Minibinder design against a DUF2505 family protein from Labilithrix

The target is a DUF2505 family protein from Labilithrix sp., and the sequence used here may be only one domain of it. The binder is a 77-residue minibinder, modified in successive rounds, each starting from the best design so far, the baseline. No measurements support the structures or the binding outcomes below; both are computed.

Target sequence: MTTFQMKHDIDCTPEKFWELFFDNELQKKIFKDLEFPQWDVLEQKDTDKEIVRIVKAVPKLDAPGPVAKLLGPGFGYTEEGRFDKTSKVYKFVIKPTQLADKLKNEGSVRLEPKGDDKCVRVVDIVAEAKVFGVGGMIEKMTEKSFRDGWAKSAEYFNRVVNAGAPPLHPARS

Starting binder sequence: GSSEGDSSDLAAAIIYLLAVRMTFPNMDPDLFLEFLDEVLDAIEENPDALKKSLKETFDLSPEEFDDILALLKSLRR

A model of the two together, with the target as the first chain:
Amino acid sequence: MTTFQMKHDIDCTPEKFWELFFDNELQKKIFKDLEFPQWDVLEQKDTDKEIVRIVKAVPKLDAPGPVAKLLGPGFGYTEEGRFDKTSKVYKFVIKPTQLADKLKNEGSVRLEPKGDDKCVRVVDIVAEAKVFGVGGMIEKMTEKSFRDGWAKSAEYFNRVVNAGAPPLHPARS
Amino acid sequence: GSSEGDSSDLAAAIIYLLAVRMTFPNMDPDLFLEFLDEVLDAIEENPDALKKSLKETFDLSPEEFDDILALLKSLRR
Repeated sequence: MTTFQMKHDIDCTPEKFWELFFDNELQKKIFKDLEFPQWDVLEQKDTDKEIVRIVKAVPKLDAPGPVAKLLGPGFGYTEEGRFDKTSKVYKFVIKPTQLADKLKNEGSVRLEPKGDDKCVRVVDIVAEAKVFGVGGMIEKMTEKSFRDGWAKSAEYFNRVVNAGAPPLHPARS
Repeated sequence: GSSEGDSSDLAAAIIYLLAVRMTFPNMDPDLFLEFLDEVLDAIEENPDALKKSLKETFDLSPEEFDDILALLKSLRR
């Protein structure tokens, strides 16, 4: 089991981030551009106290036949998330389509205000791989995958926010 | 029971390695190669048990297993 934290600069207020994070049409477009052609909301409940959302994400994959047999149809993951409207903390569980009995990936997201118009996205992750002999290596690779993937998602998110915020200034890049 | 648990974990390691290779081709090369070497060493210890497990679980033929093994070896640079 490994635990780690990631931090990303976000070019909008915390309130705007959550608004866009739960804009499912925007998220579907973002994931498509990040090479996830499938991003589908399986379930969502929005109450005065919380938002619960379950999403299926499938990456673009061009695998040879034997590899495709091992990865299985619809290779990807589900994300089950719960946002508490009081604490403003989003908690999630990621379940891969394969290896779900051997891999545990879960975490939380919160935002720390940074001046009047920006924030820092703070992400805490727990990753565990119950695979004899190599579980520790799998956990290290999982950490690297999260760090790279979530950094890219933050960069893309900021491009979307800055494109929608006229007028945009190149000096901010 | 027997060595079936070991073959299940080795199959899981192979699936994870292939998933990372296909999804994150620019993954940390040193860490990836360390993991790849451990997987290849484990396969060489008892390839027949793994072949049987992959055939039973994934309908992976012996020829397809050989293709997977050749692919894994080709990733060692």

The site on the target combines two helical stretches, around Pro66 to Leu71 and Met137 to Ser145, with neighboring loops and Leu103 on a strand. Much of it is nonpolar, notably Val67, Leu70, Met137, Ile138 and Met141, but lysines such as Lys69, Lys102, Lys140 and Lys144 add positive charge. The binder's helix 1 runs across the site, helix 2 lies near target Met137 and Met141, and helix 4 sits by target Pro66 to Leu70.

Round 1. Three neighboring substitutions fall on helix 1: Ile14 to Met, Ile15 to Phe and Tyr16 to Glu. Ile14 has only slight contact with target Leu70, while Ile15 rests against Leu70 and Leu99. Tyr16 touches Ile138 and Met141, and its side chain hydrogen-bonds to Thr142 and to the backbone of Ile138 and Thr142. The trio is computed to be strongly unfavorable, so the baseline stays. Phe15 reaches more of the target, adding Leu71, Phe75 and Gln98, but Glu16 keeps only Ile138. A likely reason is that a negative charge suits this nonpolar patch poorly.

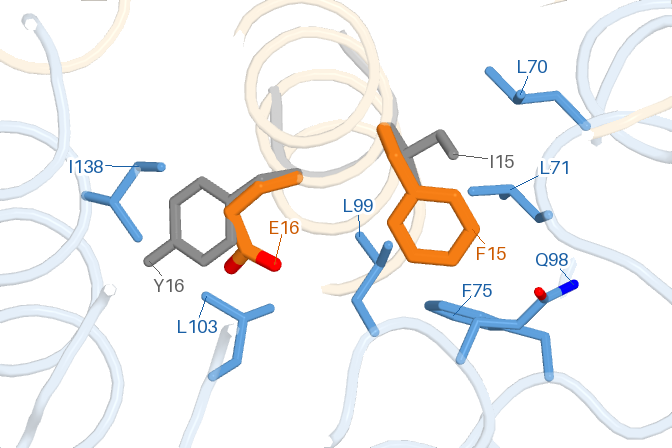
Close-up of Ile15 to Phe and Tyr16 to Glu, with old side chains gray, new ones orange and target residues, including Leu70, Leu99 and Ile138, blue. Throughout, dashed lines are the polar contacts of just the one model drawn; the text goes by what most predictions agree on, which may be fewer bonds.

Round 2. The substitutions are Ser2 to Tyr in the N-terminal loop, and Asp6 to Gln and Ser7 to Ile at the start of helix 1. None of the old residues has a steady target contact. Together they are computed to be favorable, and all three are carried into the new baseline. Tyr2 and Gln6 now both touch target Phe132, while Ile7 still has no steady contact. The added surface against Phe132, part of it aromatic, may help, though the three are not separated.

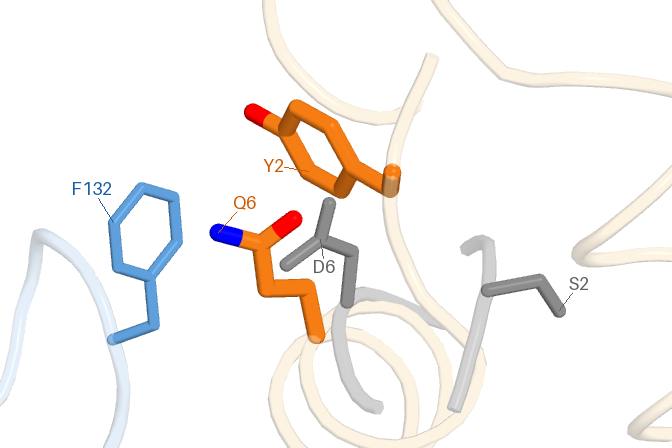
Close-up of Ser2 to Tyr and Asp6 to Gln near target Phe132.

Round 3. Met22 on helix 1 becomes Leu, and on helix 2 Phe32 becomes Asn and Phe35 becomes Tyr. Met22 touches target Leu61 and Ala63, Phe32 only grazes Met141, and Phe35 sits against Val134, Met137, Ile138 and Met141. The set is computed to be strongly unfavorable, and the baseline is kept. The new complex is not modelled with confidence, so its contacts cannot be read. Added polarity at 32 and 35, beside nonpolar target residues, is one possible cause.

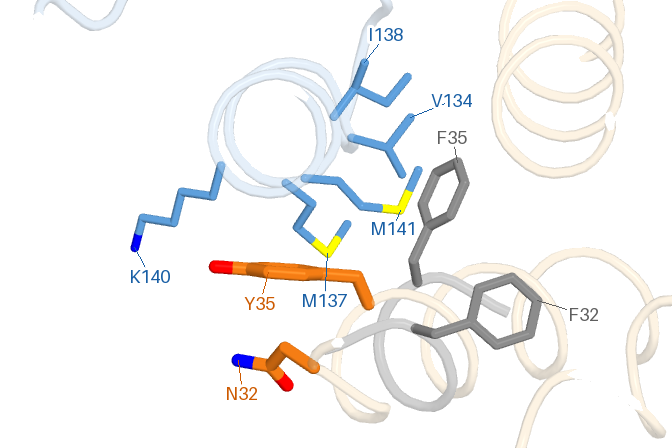
Close-up of Phe32 to Asn and Phe35 to Tyr, with target residues including Val134, Met137, Ile138 and Met141.

Round 4. Tyr16 to Phe, Phe35 to Met and Phe58 to Tyr are tried together. Tyr16 has the hydrogen bonds and nonpolar contacts described in round 1, Phe35 its four-residue patch, and Phe58, in a loop, lies against target Leu70. The combination is computed to be neither favorable nor unfavorable to any clear degree, and the baseline is retained. Phe16 loses the hydrogen bonds but still touches Ile138 and Met141; Met35 and Tyr58 keep their predecessors' contacts. That preserved nonpolar contact probably explains the small effect.

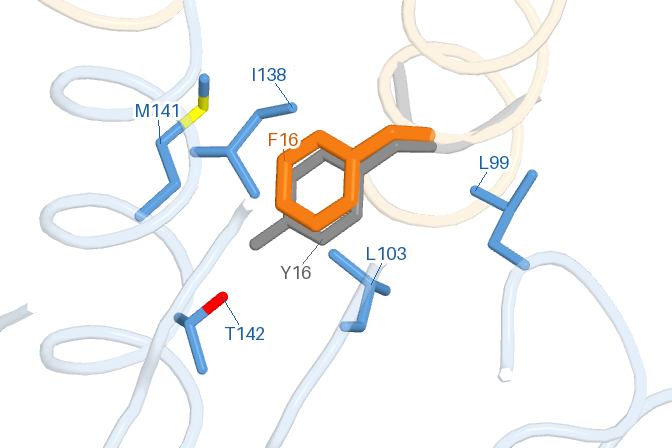
Close-up of Tyr16 to Phe, with target residues including Ile138, Met141 and Thr142.

Round 5. Here Phe24 becomes Leu, Phe35 becomes Thr and Ile68 becomes Thr. Phe24 touches target Ser145, Phe35 the Val134 to Met141 patch, and Ile68, on helix 4, contacts Pro66, Val67 and Leu70. This is computed to be strongly unfavorable; the baseline does not move. Thr35 loses Ile138, Thr68 loses Val67 and keeps only weak contact with Pro66 and Leu70, and Leu24 meets Ser145 only lightly. Threonine is smaller and more polar than Phe or Ile, which probably costs nonpolar contact.

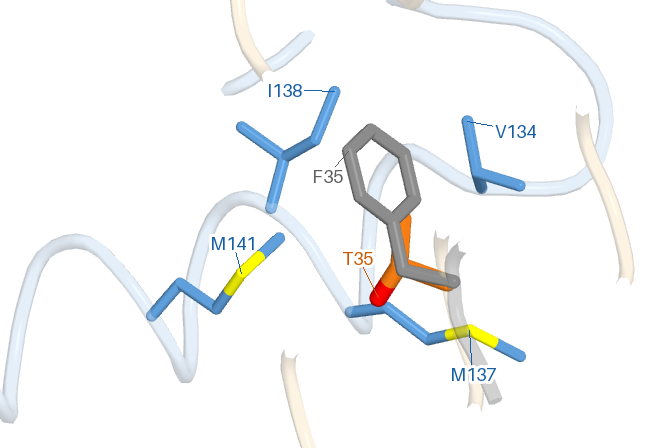
Close-up of Phe35 to Thr, with target residues Val134, Met137, Ile138 and Met141.

Round 6. The substitutions are Asp9 to Glu, Phe35 to Leu and Glu64 to Tyr. Asp9, on helix 1, forms a salt bridge with target Lys102, touches Val131 and Phe132, and uses its side chain to hydrogen-bond to the Phe132 backbone. Glu64, on helix 4, pairs with Lys69 and touches Pro66. The result is computed to be strongly unfavorable, leaving the baseline in place. Again the modelled pose is too uncertain to read. Glu9 keeps the charge but is longer than Asp, and may fit less well beside Lys102.

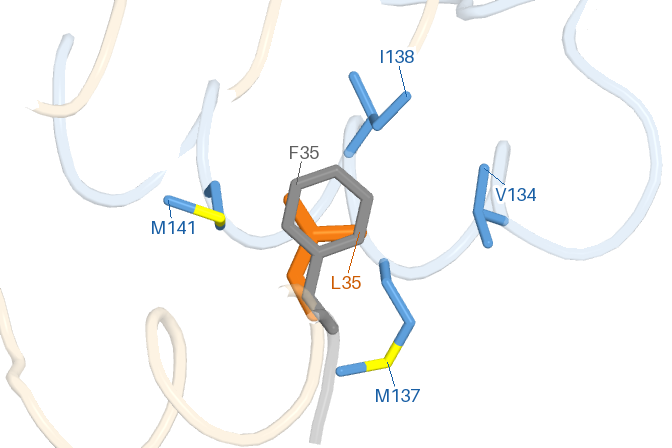
Close-up of Phe35 to Leu, with target residues Val134, Met137, Ile138 and Met141.

Round 7. Tyr2 to Asn is combined with Ile15 to Leu and Tyr16 to Leu. Tyr2 touches target Phe132, Ile15 touches Leu70 and Leu99, and Tyr16 holds its bonds and contacts around Ile138, Met141 and Thr142. The set is computed to be strongly unfavorable, and the baseline stands. Asn2 has no steady contact. Leu15 gains Leu71 and Gln98, while Leu16 reaches Leu99 and Leu103 but gives up Met141 and the hydrogen bonds. Loss of the aromatic rings at 2 and 16 may contribute.

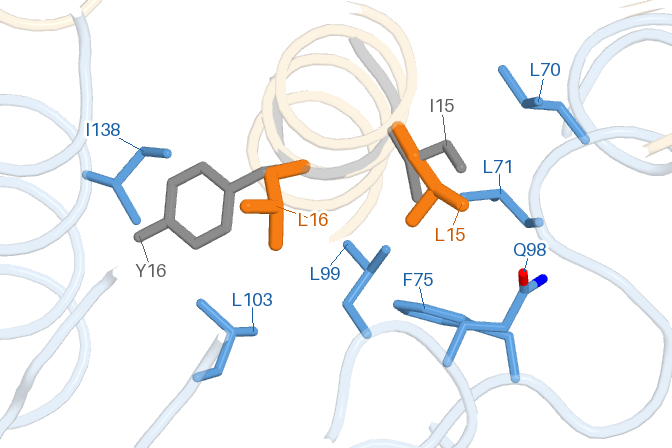
Close-up of Ile15 to Leu and Tyr16 to Leu, with target residues including Leu70, Leu99, Leu103 and Ile138.

Round 8. Tyr16 to Phe returns, now with Glu34 to Pro and Glu38 to Lys on helix 2. Both glutamates touch target Met137. This combination is computed to be favorable, and its three substitutions join the baseline. Phe16 keeps Ile138 and Met141 without the hydrogen bonds, Pro34 has only faint contact with Met137, and Lys38 touches both Val134 and Met137. The long, partly nonpolar lysine chain may help there, but the three effects cannot be separated.

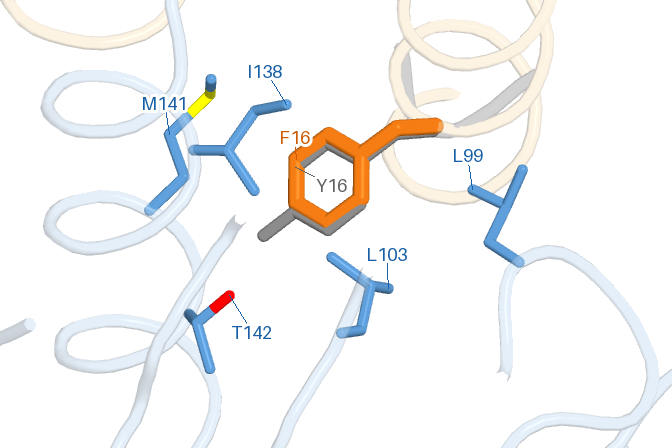
Close-up of Tyr16 to Phe, with target residues including Ile138, Met141 and Thr142.

Round 9. Met22 becomes Ala, Pro34 reverts to Glu, and Phe58 becomes His. Met22 now touches target Leu61, Ala63 and Val67; Pro34 and Phe58 sit near Met137 and Leu70 respectively. Together they are computed to be unfavorable, so the baseline is unchanged. Ala22 makes only slight contacts, whereas Glu34 regains Met137 and His58 keeps Leu70 and adds a hydrogen bond to Gln98. The shorter alanine side chain may account for part of the loss.

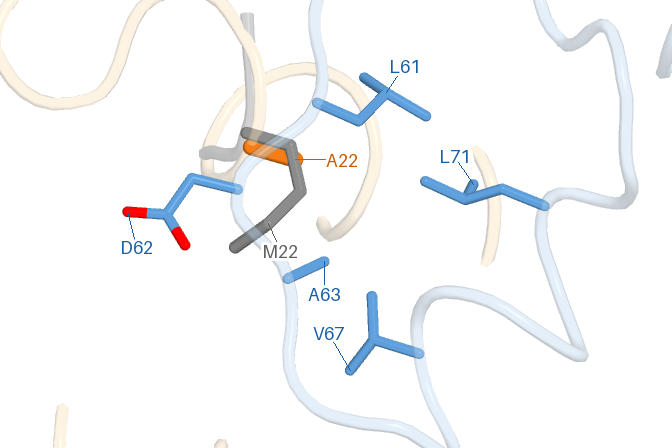
Close-up of Met22 to Ala, with target residues including Leu61, Ala63 and Val67.

Round 10. Phe24 to Gln, Pro34 to Leu and Leu54 to Val are introduced. Phe24 touches target Ser145, Pro34 lightly meets Met137, and Leu54, on helix 3, lightly meets Leu70. The outcome is computed to be unfavorable, and the baseline remains. Gln24 hydrogen-bonds to Ser145, Leu34 makes fuller contact with Met137, and Val54 changes little. These local contacts do not explain the decline.

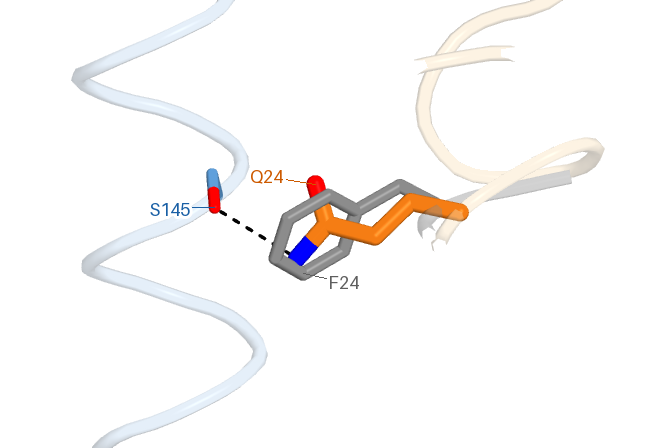
Close-up of Phe24 to Gln near target Ser145.

Round 11. Met22 to Ala and Phe58 to His appear again, this time with Phe24 to Asn. The old residues touch target Leu61, Ala63 and Val67 (Met22), Leu70 (Phe58) and Ser145 (Phe24). The change is computed to be about neutral, and the baseline is kept. Ala22 and Asn24 make only slight contacts, while His58 again holds Leu70 and bonds to Gln98. Since Ala22 and His58 are tolerated here, Glu34 becomes the likelier source of the loss in round 9.

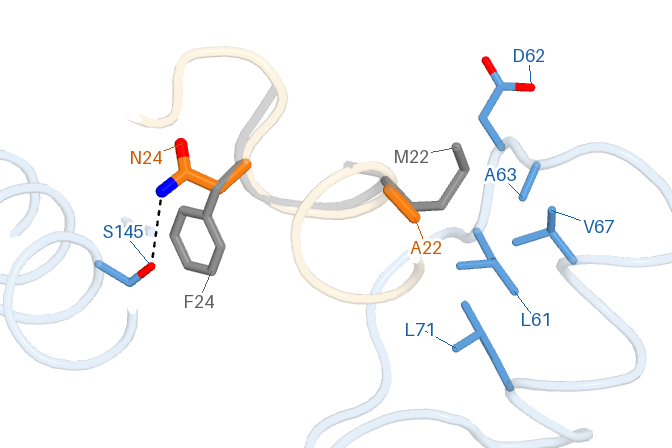
Close-up of Met22 to Ala and Phe24 to Asn, with target residues including Leu61, Ala63, Val67 and Ser145.

Round 12. Asp30 to Glu and Arg77 to Gln, neither position having a steady target contact, accompany Phe58 to Tyr, beside target Leu70. The set is computed to be neither better nor worse in any meaningful way, and the baseline holds. Tyr58 still lies against Leu70, and positions 30 and 77 remain without steady contact. An aromatic ring is retained at 58, which fits the small effect.

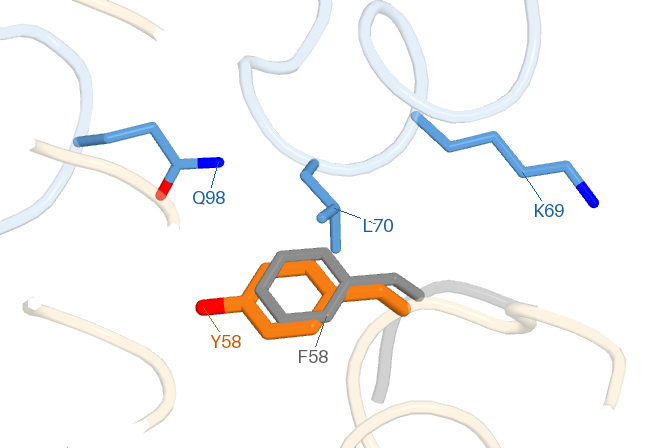
Close-up of Phe58 to Tyr, with target residues Lys69, Leu70 and Gln98.

Round 13. Asp9 becomes Tyr, Phe16 reverts to Tyr, and Asp59 becomes Gln. Asp9 holds target Lys102 and the Phe132 backbone, Phe16 touches Ile138 and Met141, and Asp59 hydrogen-bonds to Lys69 through its own backbone. This is computed to be strongly unfavorable, and the baseline persists. Tyr16 recovers its hydrogen bonds and Gln59 keeps its backbone bond, but Tyr9 retains only Val131 and Phe132. Losing the negative charge opposite Lys102 is the likeliest reason.

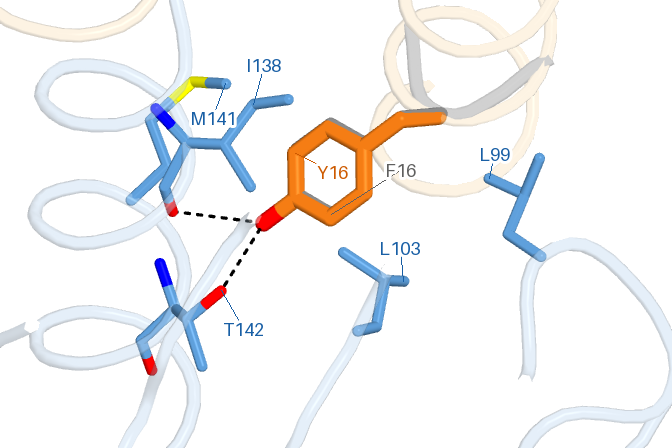
Close-up of Phe16 to Tyr, with target residues including Ile138, Met141 and Thr142.

Round 14. Asp9 to Gln, Phe16 to Val and Lys38 to Val are made together. Asp9 and Phe16 have the contacts just described, and Lys38 touches target Val134 and Met137. The trio is computed to be strongly unfavorable; the baseline stays. Gln9 keeps the bond to the Phe132 backbone but not the salt bridge, Val16 loses Met141, and Val38 keeps both contacts. Missing charge at 9 and missing bulk at 16 are both plausible causes.

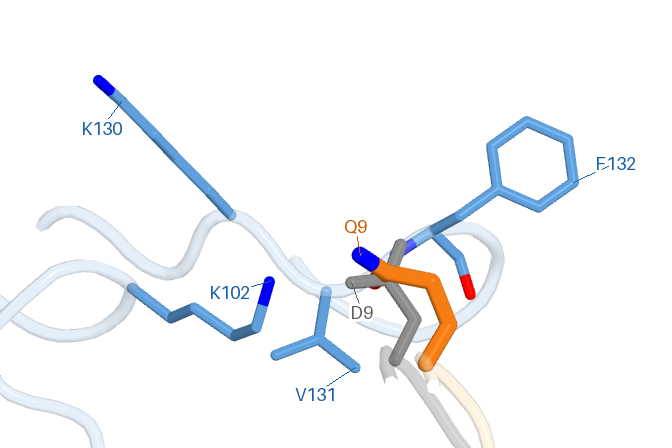
Close-up of Asp9 to Gln, with target residues Lys102, Lys130, Val131 and Phe132.

Round 15. Ala11, which has no steady contact, becomes Val; Met27 becomes Ala; Pro34 becomes Glu. Met27, in a loop, touches target Met141 and Lys144, and Pro34 lightly meets Met137. The result is computed to be unfavorable, and the baseline is not replaced. Ala27 loses Met141, while Glu34 gains firmer contact with Met137. The smaller side chain at 27 may matter, but Glu34 is also present.

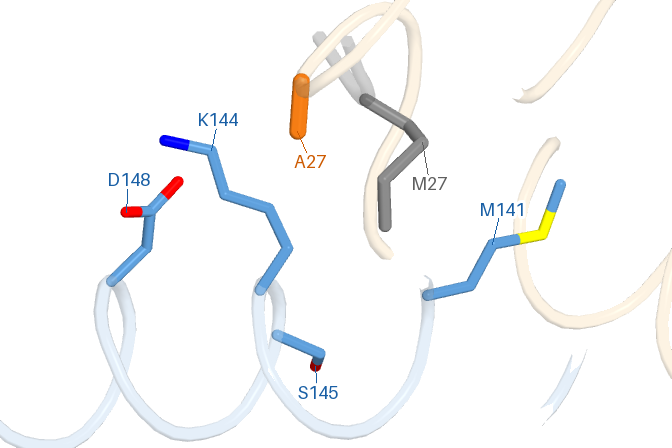
Close-up of Met27 to Ala, with target residues including Met141, Lys144 and Ser145.

Round 16. The substitutions are Phe16 to Tyr, Phe35 to Leu and Glu64 to Gln. Phe16 touches target Ile138 and Met141, Phe35 those two plus Val134 and Met137, and Glu64 touches Pro66 and pairs with Lys69. The set is computed to be roughly neutral, so the baseline carries on. Tyr16 regains its hydrogen bonds, Leu35 loses only Ile138, and Gln64 replaces the salt bridge with a hydrogen bond to Lys69. Keeping most contacts probably limits the effect.

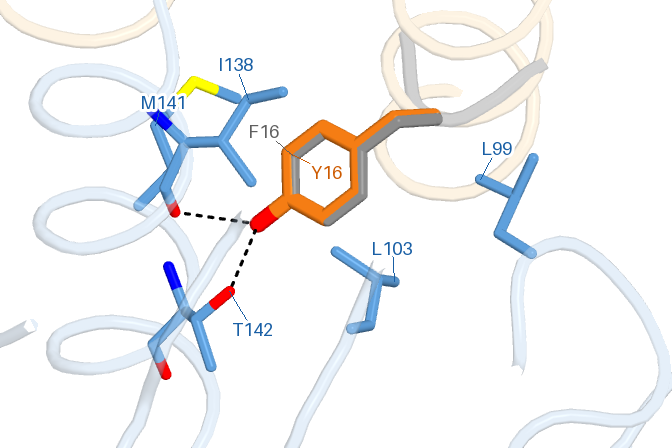
Close-up of Phe16 to Tyr, with target residues including Ile138, Met141 and Thr142.

Round 17. Asp9 becomes Arg, Glu64 becomes Ser and Ile68 becomes Leu. Asp9 and Glu64 pair with target Lys102 and Lys69, and Ile68 rests on Pro66, Val67 and Leu70. This is computed to be strongly unfavorable, and the baseline stands. The modelled pose is not reliable enough to give new contacts. Arg9 would bring positive charge toward Lys102, so repulsion is a reasonable suspicion.

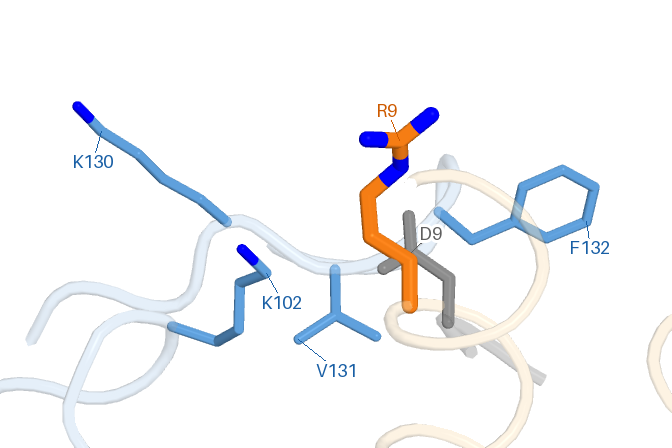
Close-up of Asp9 to Arg, with target residues Lys102, Lys130, Val131 and Phe132.

The best design overall is the baseline set in round 8, combining the substitutions of rounds 2 and 8. It is predicted to bind far better than the starting design, through a confidently modelled interface.

Final binder sequence: GYSEGQISDLAAAIIFLLAVRMTFPNMDPDLFLPFLDKVLDAIEENPDALKKSLKETFDLSPEEFDDILALLKSLRR

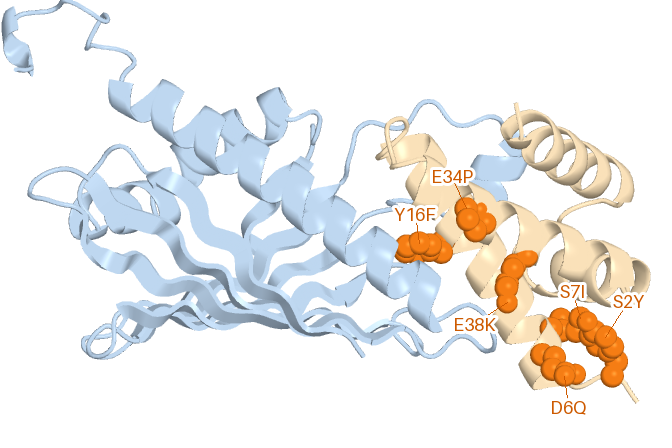
The whole final complex, with the target pale blue, the binder pale orange and the side chains that differ from the start shown as orange spheres.

What this target wants from a binder, as far as the predictions go, is a negative charge at one edge and nonpolar, often aromatic, side chains across the middle. Asp9 is the clearest polar anchor, facing target Lys102 and the Phe132 backbone. Glu, Tyr, Gln and Arg there all appear in strongly unfavorable rounds, though never alone. At 64, near Lys69, Glu or Gln is acceptable, while Tyr and Ser appear only in failing combinations.

Position 16, against Ile138 and Met141, favors an aromatic ring. Phe and Tyr seem nearly interchangeable, so the tyrosine's hydrogen bonds look dispensable; Glu, Leu and Val are best avoided. Position 35 favors a large nonpolar residue: Phe is the safe choice, Met and Leu can be tolerated, and Thr and Tyr are doubtful. Position 58 accepts Phe, Tyr or His beside Leu70. Ile15 and Ile68 are best left alone, since their replacements appear only in strongly unfavorable rounds, always with company.

Tyr2 and Gln6 near Phe132, and Lys38 near Val134 and Met137, arrive in favorable combinations, so their separate worth is unknown. Pro34 is favored over Glu or Leu, even though both touch Met137 more fully, and the contacts do not say why. Phe15 and Leu15 likewise gain contacts in rounds that fail. The predictions therefore favor keeping the right chemistry at each position over simply adding contacts.